Antibody Fv variants against cytochrome c oxidase assembly factor 6

The target is cytochrome c oxidase assembly factor 6 from Cryptococcaceae: MFGFGSSSSSQPEIEKPAPSREERKACWNSRDIYFGCLDKNKVLQAGDEVRRDTKGNVVPGGVCSTERMGYESNCAKAWVDYFNKRRTLELRRLATIEAAENSGNKDAAEAWRSVGGASKP

The starting Fv is: VH: QVQLVQSGAEVKKPGASVKVSCKASGYSFDIDGANWMRQAPGQGLEWMGWIDDDENIITYADKFQGRVTFTLDTSISTAYMELSRLRSDDTAVYYCARLSFDASIPGIIAIWGQGTLVTVSS VL: DVVMTQSPLSLPVTLGQPASISCRSSQSLPGVPLSDFLHWYLQKPGQSPQLLIYEASNRFSGVPDRFSGSGSGTDFTLKISRVEAEDVGVYYCMQDLVNLRTFGQGTKLEIK

Here is the predicted structure of the unmutated complex.
């Protein structure tokens, strides 16, 4: 018996049906296209490239706007937020490593290199 | 209902290898990779690494590099962990696990297999 | 390497009393809240671990509201407002910052 107060023979977790392989690939591919565009244009935080009028409405034709629309239409909102957060984390880790090396603090640079891995969430 | 069912307990001699299987039902590993953990008797959980079939990316925790191999057979929705050159301190319960793909809590290990006891003794 | 340190490692508690478990990370990444990557698991005797709290403070589906998580920076706490017999087991914090996963040593909660 797993879980709290459960009579089930398995964990009482309820997981919503997973997206299909094709849906995940469309999301992952469109994410990579958008992040590639951000990298090429040196945008550090996803969303900073969005242009808005004085009322806060998105103005068409911003940098990477086509790629962003594809990404946001192919991925559920929670996954968009998660991937954007992970990209920011990786970029800040790399910047921290560079700053440590530039100041001669090799121990700190190596510590932050050792926590990174080439893997997907 | 997503479940992970692991192969049965194994008894091995030092120097041998073991291959633990982890079969997914209600879901396929070809969309989502597998994490592997172990737990020695009376000890805490230890992450061994993970495999992502979509990108052919494999990460082994440093402690296991060179002795462990992760593979996936997506045609039968089964992940495998093979640990070689076994020694007595490899005696542990080995767990497979996968991330939740609930759109509201992405990226979090939530689904665990039942565990496979591997005993290494002479 | 990120080390997760739990305290206490052994926690005997009287039924109906509160319990508190601490988890501290050896490192943080500037500008990134570790709370987004800090999770709690319970392993009941003879069972696989199960997710309790994700992202420091959110209860997973089916987890009673007597469980709560909090914390910031590198210091996190799991609280049980009134311990019940079914809460016996080992509690682990785990971090998945930068896609490497590290568990705390575990806190064994027992009824005394």
């Amino acid at each position: 018996m797993f879980g709290f107060g459960s009579s089930s023979s398995s964990q009482p977790e309820i997981e919503k049906p997973a997206p299909s392989r094709e849906e995940r690939k469309a999301c992952w591919n469109s994410r990579d296209i958008y992040f590639g565009c951000l990298d090429k244009n040196k945008v550090l935080q996803a969303g900073d490239e969005v242009r808005r009028d004085t009322k806060g409405n998105v103005v068409p034709g911003g940098v990477c706007s086509t790629e962003r629309m594809g990404y946001e239409s192919n991925c559920a909102k929670a996954w968009v937020d998660y991937f954007n957060k992970r990209r920011t984390l990786e970029l800040r880790r790399l910047a921290t490593i560079e700053a440590a090396e530039n100041s001669g603090n090799k121990d700190a640079a190596e510590a932050w290199r050792s926590v990174g891995g080439a893997s997907k969430p | 209902q997503v479940q992970l069912v692991q192969s049965g307990a194994e008894v091995k001699k030092p120097g041998a290898s073991v291959k633990v299987s982890c079969k997914a039902s209600g879901y396929s590993f070809d969309i989502d990779g597998a994490n592997w953990m172990r737990q020695a008797p009376g000890q805490g959980l230890e992450w061994m690494g993970w495999i992502d079939d979509d990108e052919n990316i494999i990460t082994y925790a440093d402690k296991f590099q060179g002795r462990v191999t992760f593979t996936l057979d997506t045609s039968i929705s089964t992940a495998y962990m093979e640990l070689s050159r076994l020694r007595s301190d490899d005696t542990a319960v080995y767990y497979c696990a996968r991330l939740s793909f609930d759109a509201s809590i992405p990226g979090i290990i939530a689904i665990w297999g039942q565990g496979t006891l591997v005993t290494v003794s002479s | 390497d990120v080390v997760m340190t739990q305290s206490p490692l052994s926690l005997p508690v009287t039924l109906g009393q509160p319990a508190s478990i601490s988890c501290r990370s050896s490192q943080s990444l500037p500008g990134v809240p570790l709370s987004d990557f800090l999770h709690w698991y319970l392993q009941k005797p003879g069972q696989s671990p199960q997710l309790l709290i994700y992202e420091a403070s959110n209860r997973f589906s089916g987890v009673p509201d007597r469980f709560s998580g909090s914390g910031s920076g590198t210091d996190f706490t799991l609280k049980i407002s009134r311990v019940e017999a079914e809460d016996v087991g080992v509690y682990y914090c785990m971090q998945d910052l930068v896609n490497l996963r590290t568990f705390g040593q575990g806190t064994k909660l027992e009824i005394k």

Numbering runs sequentially along each chain; binder residues carry a VH or VL label, and unlabelled residues are the target's. The structures are computed, and each effect on binding is a prediction model's assessment of the interface rather than a measurement.

The site is largely helical, with loops at its edges. In the starting model, CDR-H3 lies against K16, P19, R24 and the patch formed by A78, W79 and Y82. CDR-L1 and CDR-L3 cover the hydrophobic L89, W112 and V115, together with the basic K85, R86, R92 and R93, while the VL framework gathers around F4. Each step edits the current lead, initially this Fv.

1. VH P106W with VL V32W is predicted to be severely damaging. VH P106 sits against A78, W79 and Y82, and VL V32 against L89 and R92. The variant cannot be placed reliably, so its contacts are unknown. An indole may be too large for either site, but the pair cannot tell us which.

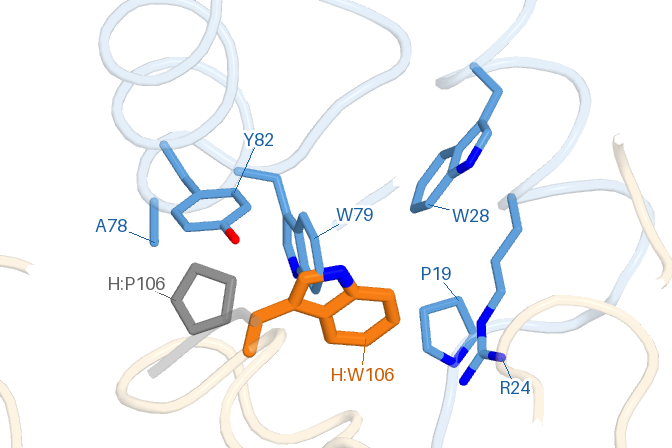
VH P106W, overlaid on the earlier pose, with the old side chain gray, the new one orange, and target residues P19, R24, W28, A78, W79 and Y82 blue. In every panel, a dashed line is a polar contact in that particular model; only those that persist from model to model count as bonds in the text.

2. VH S104Y with VL P30T is less likely to bind, by the model. Both original residues are peripheral: VH S104 grazes K16 and A78, and VL P30 grazes R92 and T96. With no dependable pose for the variant, these faint contacts leave the loss unexplained.

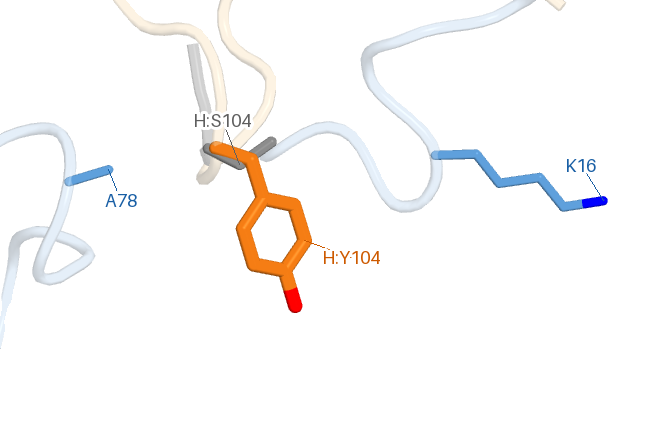
VH S104Y beside K16 and A78.

3. VH I57F/P106V is predicted to be tolerated, with no real change, so the starting Fv remains the current lead. Valine keeps proline's contacts with A78, W79 and Y82, suggesting that another compact, nonpolar residue can serve here. In CDR-H2, VH F57 meets K120 where isoleucine met S119. The Fv also shifts, bringing VL L97 onto W112 but breaking the salt bridge from VL D36 to K85.

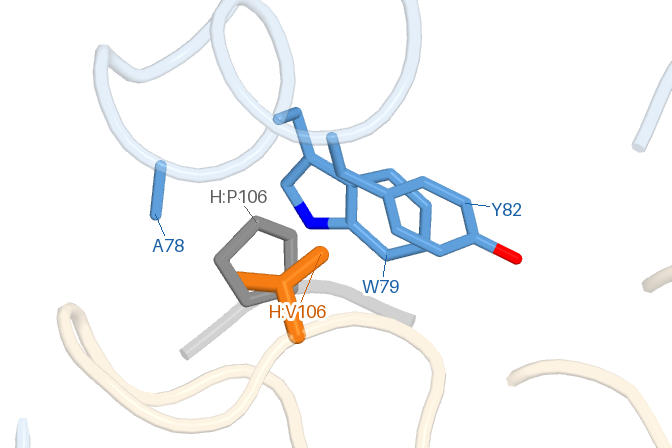
VH P106V with A78, W79 and Y82.

4. VH A103R with VL G31E is predicted to boost binding, and becomes the current lead. The CDR-H3 alanine only brushes A76, A78 and W79. Arginine lies along K16, P19 and A76, hydrogen-bonds to the P17 backbone and forms a salt bridge with E23. In CDR-H2, VH D54 gains a salt bridge to R24, and VH E55 a hydrogen bond to W28. VL E31, like the glycine, hardly reaches R92, so the contacts point toward the arginine, although neither edit is tested alone.

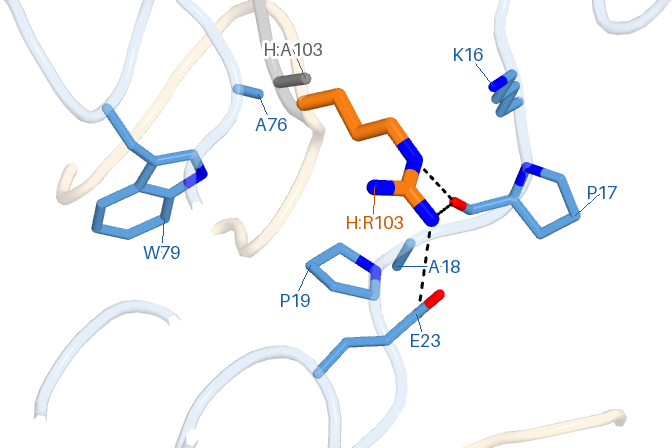
VH A103R among K16, P17, P19, E23 and A76.

5. With VH E55D/R103Y, the modelled interaction gets weaker. VH E55 engages W28 and pairs with R31; aspartate, one methylene shorter, loses both and sits near the like-charged target residue D32. Tyrosine contacts A76 and hydrogen-bonds to K16, but gives up P17, P19 and E23. Either set of losses could account for the decline.

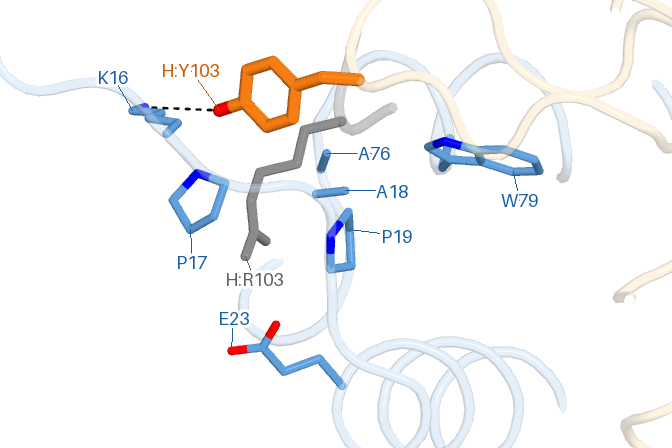
VH R103Y with K16, P17, P19, E23 and A76.

6. VH D102G/S104F is predicted to diminish binding sharply. In the current lead, the VH D102 backbone hydrogen-bonds to W79 and VH S104 just reaches A78. The variant has no trustworthy pose. Glycine might loosen CDR-H3, or phenylalanine might crowd it.

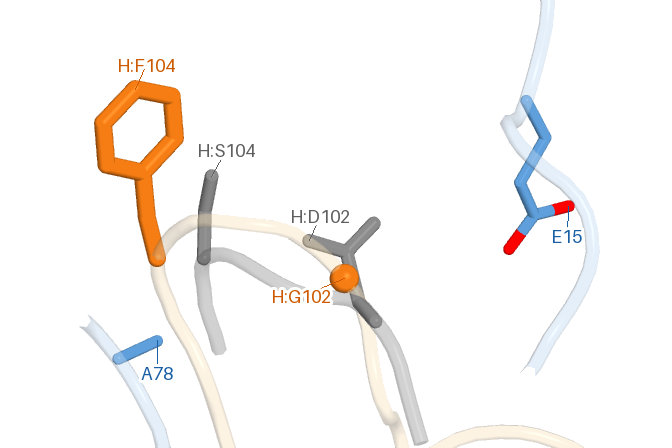
VH D102G/S104F near E15 and A78.

7. VH R103D with VL E31Q is predicted to bind more weakly. Aspartate keeps A76 and finds a salt bridge with K16, but loses P17, P19 and E23, and the neighbouring backbone bond from VH D102 to W79 disappears. VL Q31 adds a backbone hydrogen bond to R92. A short acid is plausibly a poor substitute for a side chain that reaches the acidic E23.

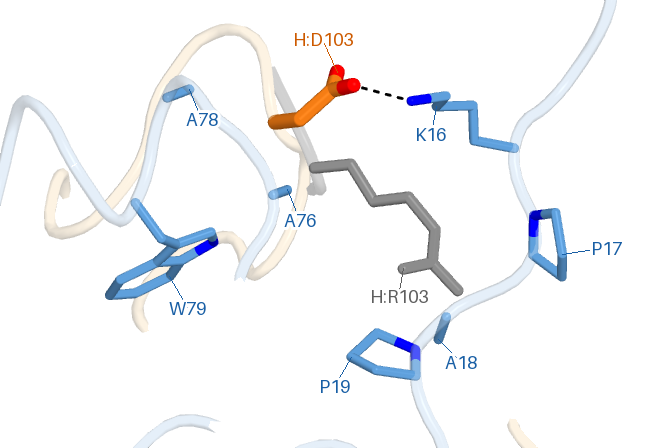
VH R103D with K16, P17, P19, A76 and W79.

8. VH R103E with VL V32I is predicted to be damaging. Of arginine's partners, glutamate retains only A76. VL I32 keeps L89 and adds W112, but the Fv shifts and the VH hydrogen bonds to W28 and W79 go. The extra hydrophobic contact apparently cannot compensate.

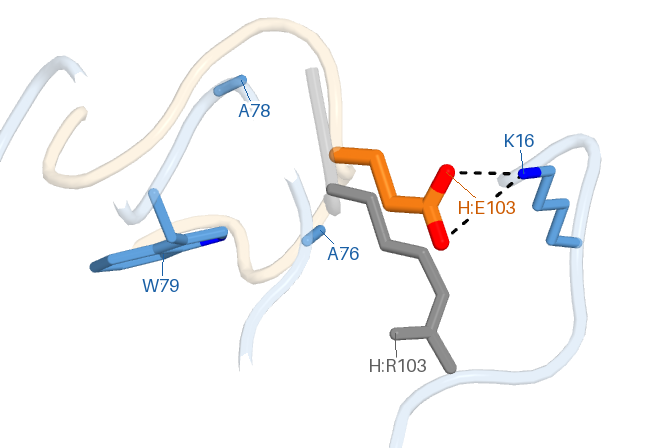
VH R103E near K16, A76, A78 and W79, with the earlier binder overlaid on the new pose.

9. VH E55D/R103E is, by the model, less likely to bind. VH E103 again touches only A76, while VH D55 releases W28 and R31 without finding a stable partner. The backbone bond to W79 is lost, as with both earlier acids at VH 103, which suggests that negative charge here unsettles the adjoining loop.

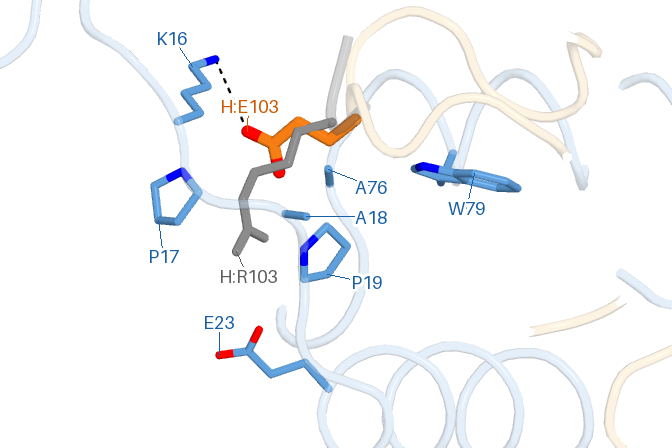
VH R103E with K16, P17, P19, E23, A76 and W79.

10. VH R103Y/S104N is predicted to diminish binding. Tyrosine rests against K16, P19, A76 and W79 and makes a backbone hydrogen bond to W79, but lacks arginine's links to P17 and E23. Asparagine, like serine, only skims A78. The missing polar links may outweigh the ring's packing, though a cost from asparagine cannot be excluded.

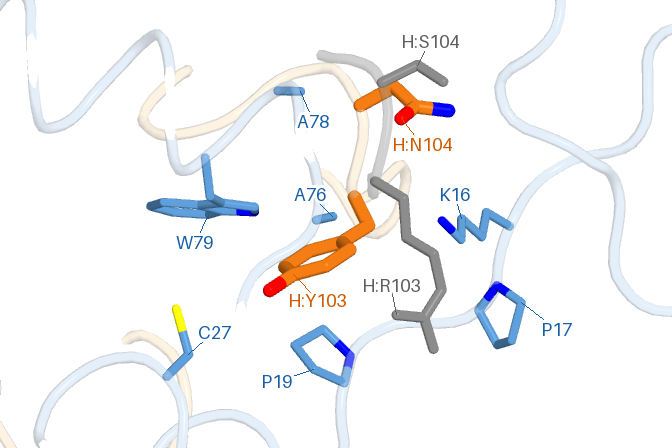
VH R103Y/S104N with K16, P19, A76, A78 and W79.

11. VH D102F with VL L29Q weakens the modelled interaction. Phenylalanine preserves the backbone bond to W79 and adds contact with E15. In CDR-L1, leucine spans L89, R93 and W112, whereas glutamine keeps only W112. A polar amide on this largely nonpolar surface is the more visible liability, but the edits are not separated.

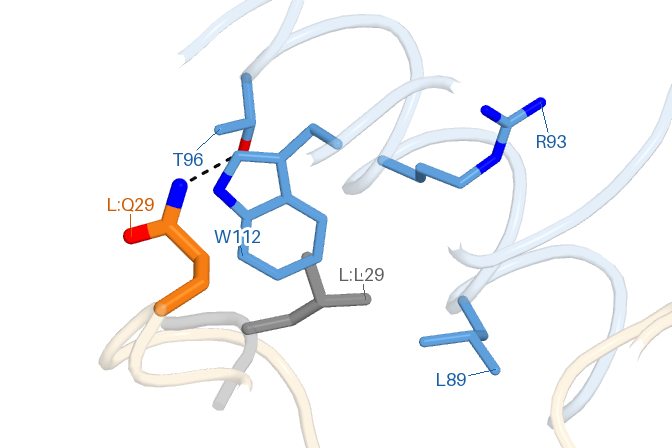
VL L29Q with L89, R93, T96 and W112.

12. VH P106K with VL S61E is predicted to bind far more weakly. VL S61, in CDR-L2, has no consistent target contact, while VH P106 occupies the A78, W79 and Y82 patch. No reliable pose emerges, but forcing a long, charged side chain onto that hydrophobic surface is a reasonable suspect.

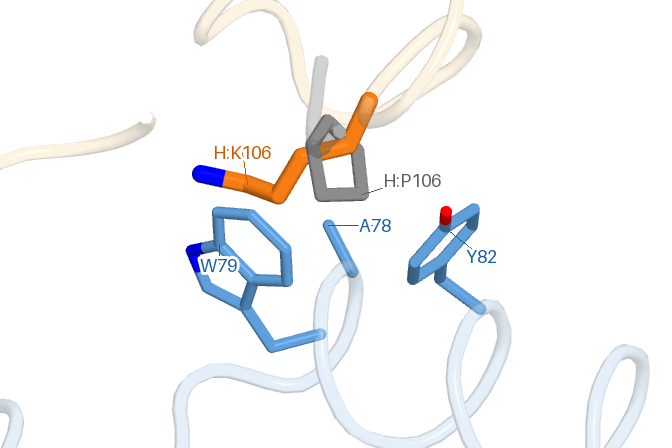
VH P106K beside A78, W79 and Y82.

13. VH I58V with VL L100P is predicted to be damaging. Neither residue at VH 58 steadily touches the target. VL L100 rests on V115, a contact that proline loses, perhaps because it constrains the CDR-L3 backbone. The Fv moves as well: VH E55 leaves W28, and VH D54 trades R24 for K120.

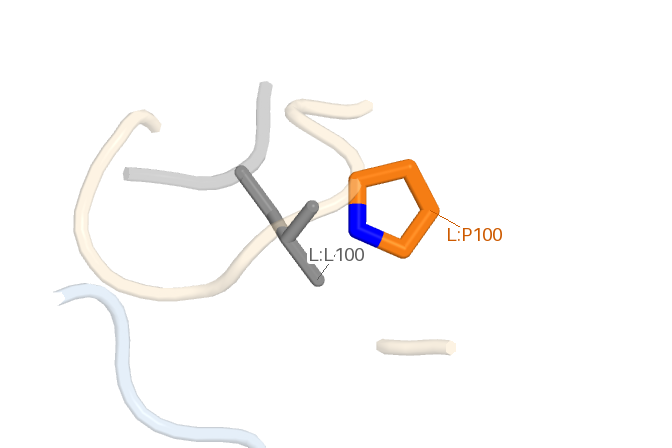
VL L100P, with the earlier binder overlaid on the new pose and no target residue near enough to draw.

14. VH F101L/D102S is predicted to be advantageous, and joins the step 4 edits in the current lead. Leucine keeps phenylalanine's contacts with R24 and W79, and serine keeps the backbone bond to W79, so neither the ring nor the charge seems necessary. Elsewhere, VL P30 gains W112, while VL R101 approaches the like-charged R86. These contacts do not readily explain the gain.

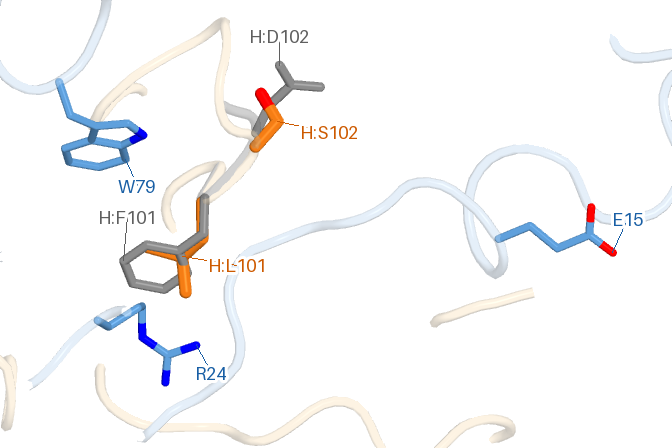
VH F101L/D102S with E15, R24 and W79.

15. VH R103Y with VL Q27F is predicted to bind more tightly, and is carried forward. Tyrosine covers P17, A18, P19 and A76 and replaces the E23 salt bridge with a hydrogen bond, which it lacks in steps 5 and 10. VL Q27 scarcely reaches V115, whereas phenylalanine lies against both V115 and W112. VL S28 gains a backbone bond to W112, and VL L29 leaves L89 for R92 and T96. The gain could come from the CDR-L1 ring, from tyrosine fitting the edited CDR-H3 better, or from both.

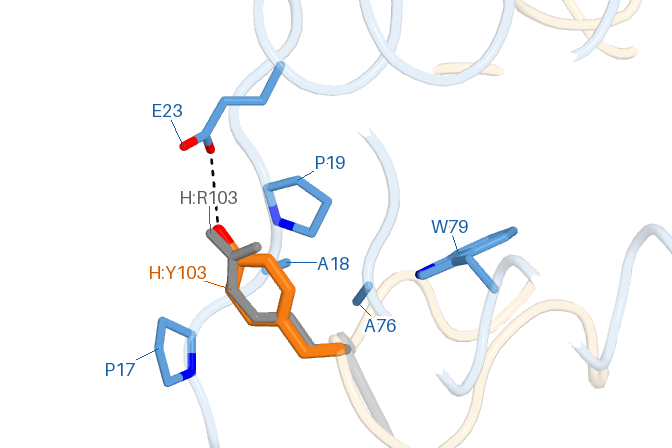
VH R103Y among P17, A18, P19, E23, A76 and W79.

The best design overall comes from step 15. It carries VH F101L/D102S/A103Y and VL Q27F/G31E, and is predicted to bind far more tightly than the start: VH: QVQLVQSGAEVKKPGASVKVSCKASGYSFDIDGANWMRQAPGQGLEWMGWIDDDENIITYADKFQGRVTFTLDTSISTAYMELSRLRSDDTAVYYCARLSLSYSIPGIIAIWGQGTLVTVSS VL: DVVMTQSPLSLPVTLGQPASISCRSSFSLPEVPLSDFLHWYLQKPGQSPQLLIYEASNRFSGVPDRFSGSGSGTDFTLKISRVEAEDVGVYYCMQDLVNLRTFGQGTKLEIK

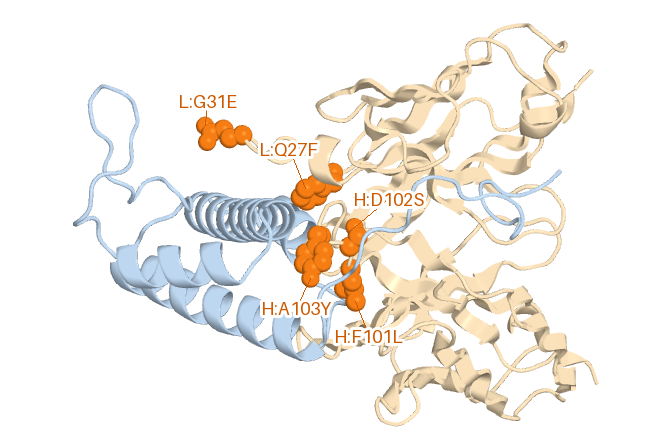
The whole final complex, with the target pale blue, the binder pale orange and side chains that differ from the start as orange spheres.

Because every edit is paired with another, preferences at single positions remain inferences. In CDR-H3, the predictions favor a large side chain at VH 103 that covers P19 and A76 and donates a hydrogen bond to E23: arginine or, in a suitable background, tyrosine. Around it they favor a hydrophobic VH 101 against R24 and W79, serine at VH 102 with its backbone bonded to W79, serine at VH 104, and compact proline or valine at VH 106.

On the light chain, they favor an aromatic VL 27 against W112 and V115, with aliphatic residues at VL 29, 32 and 100. Acids suit positions that face the target's basic residues: VH D54 at R24, the longer VH E55 at R31 and W28, VL E31 at R92, and VL D36 at K85. The predictions argue against acids at VH 103, larger residues at VH 104, bulk or charge at VH 106, shortening VH E55, and trading the leucines at VL 29 and VL 100 for glutamine and proline, respectively.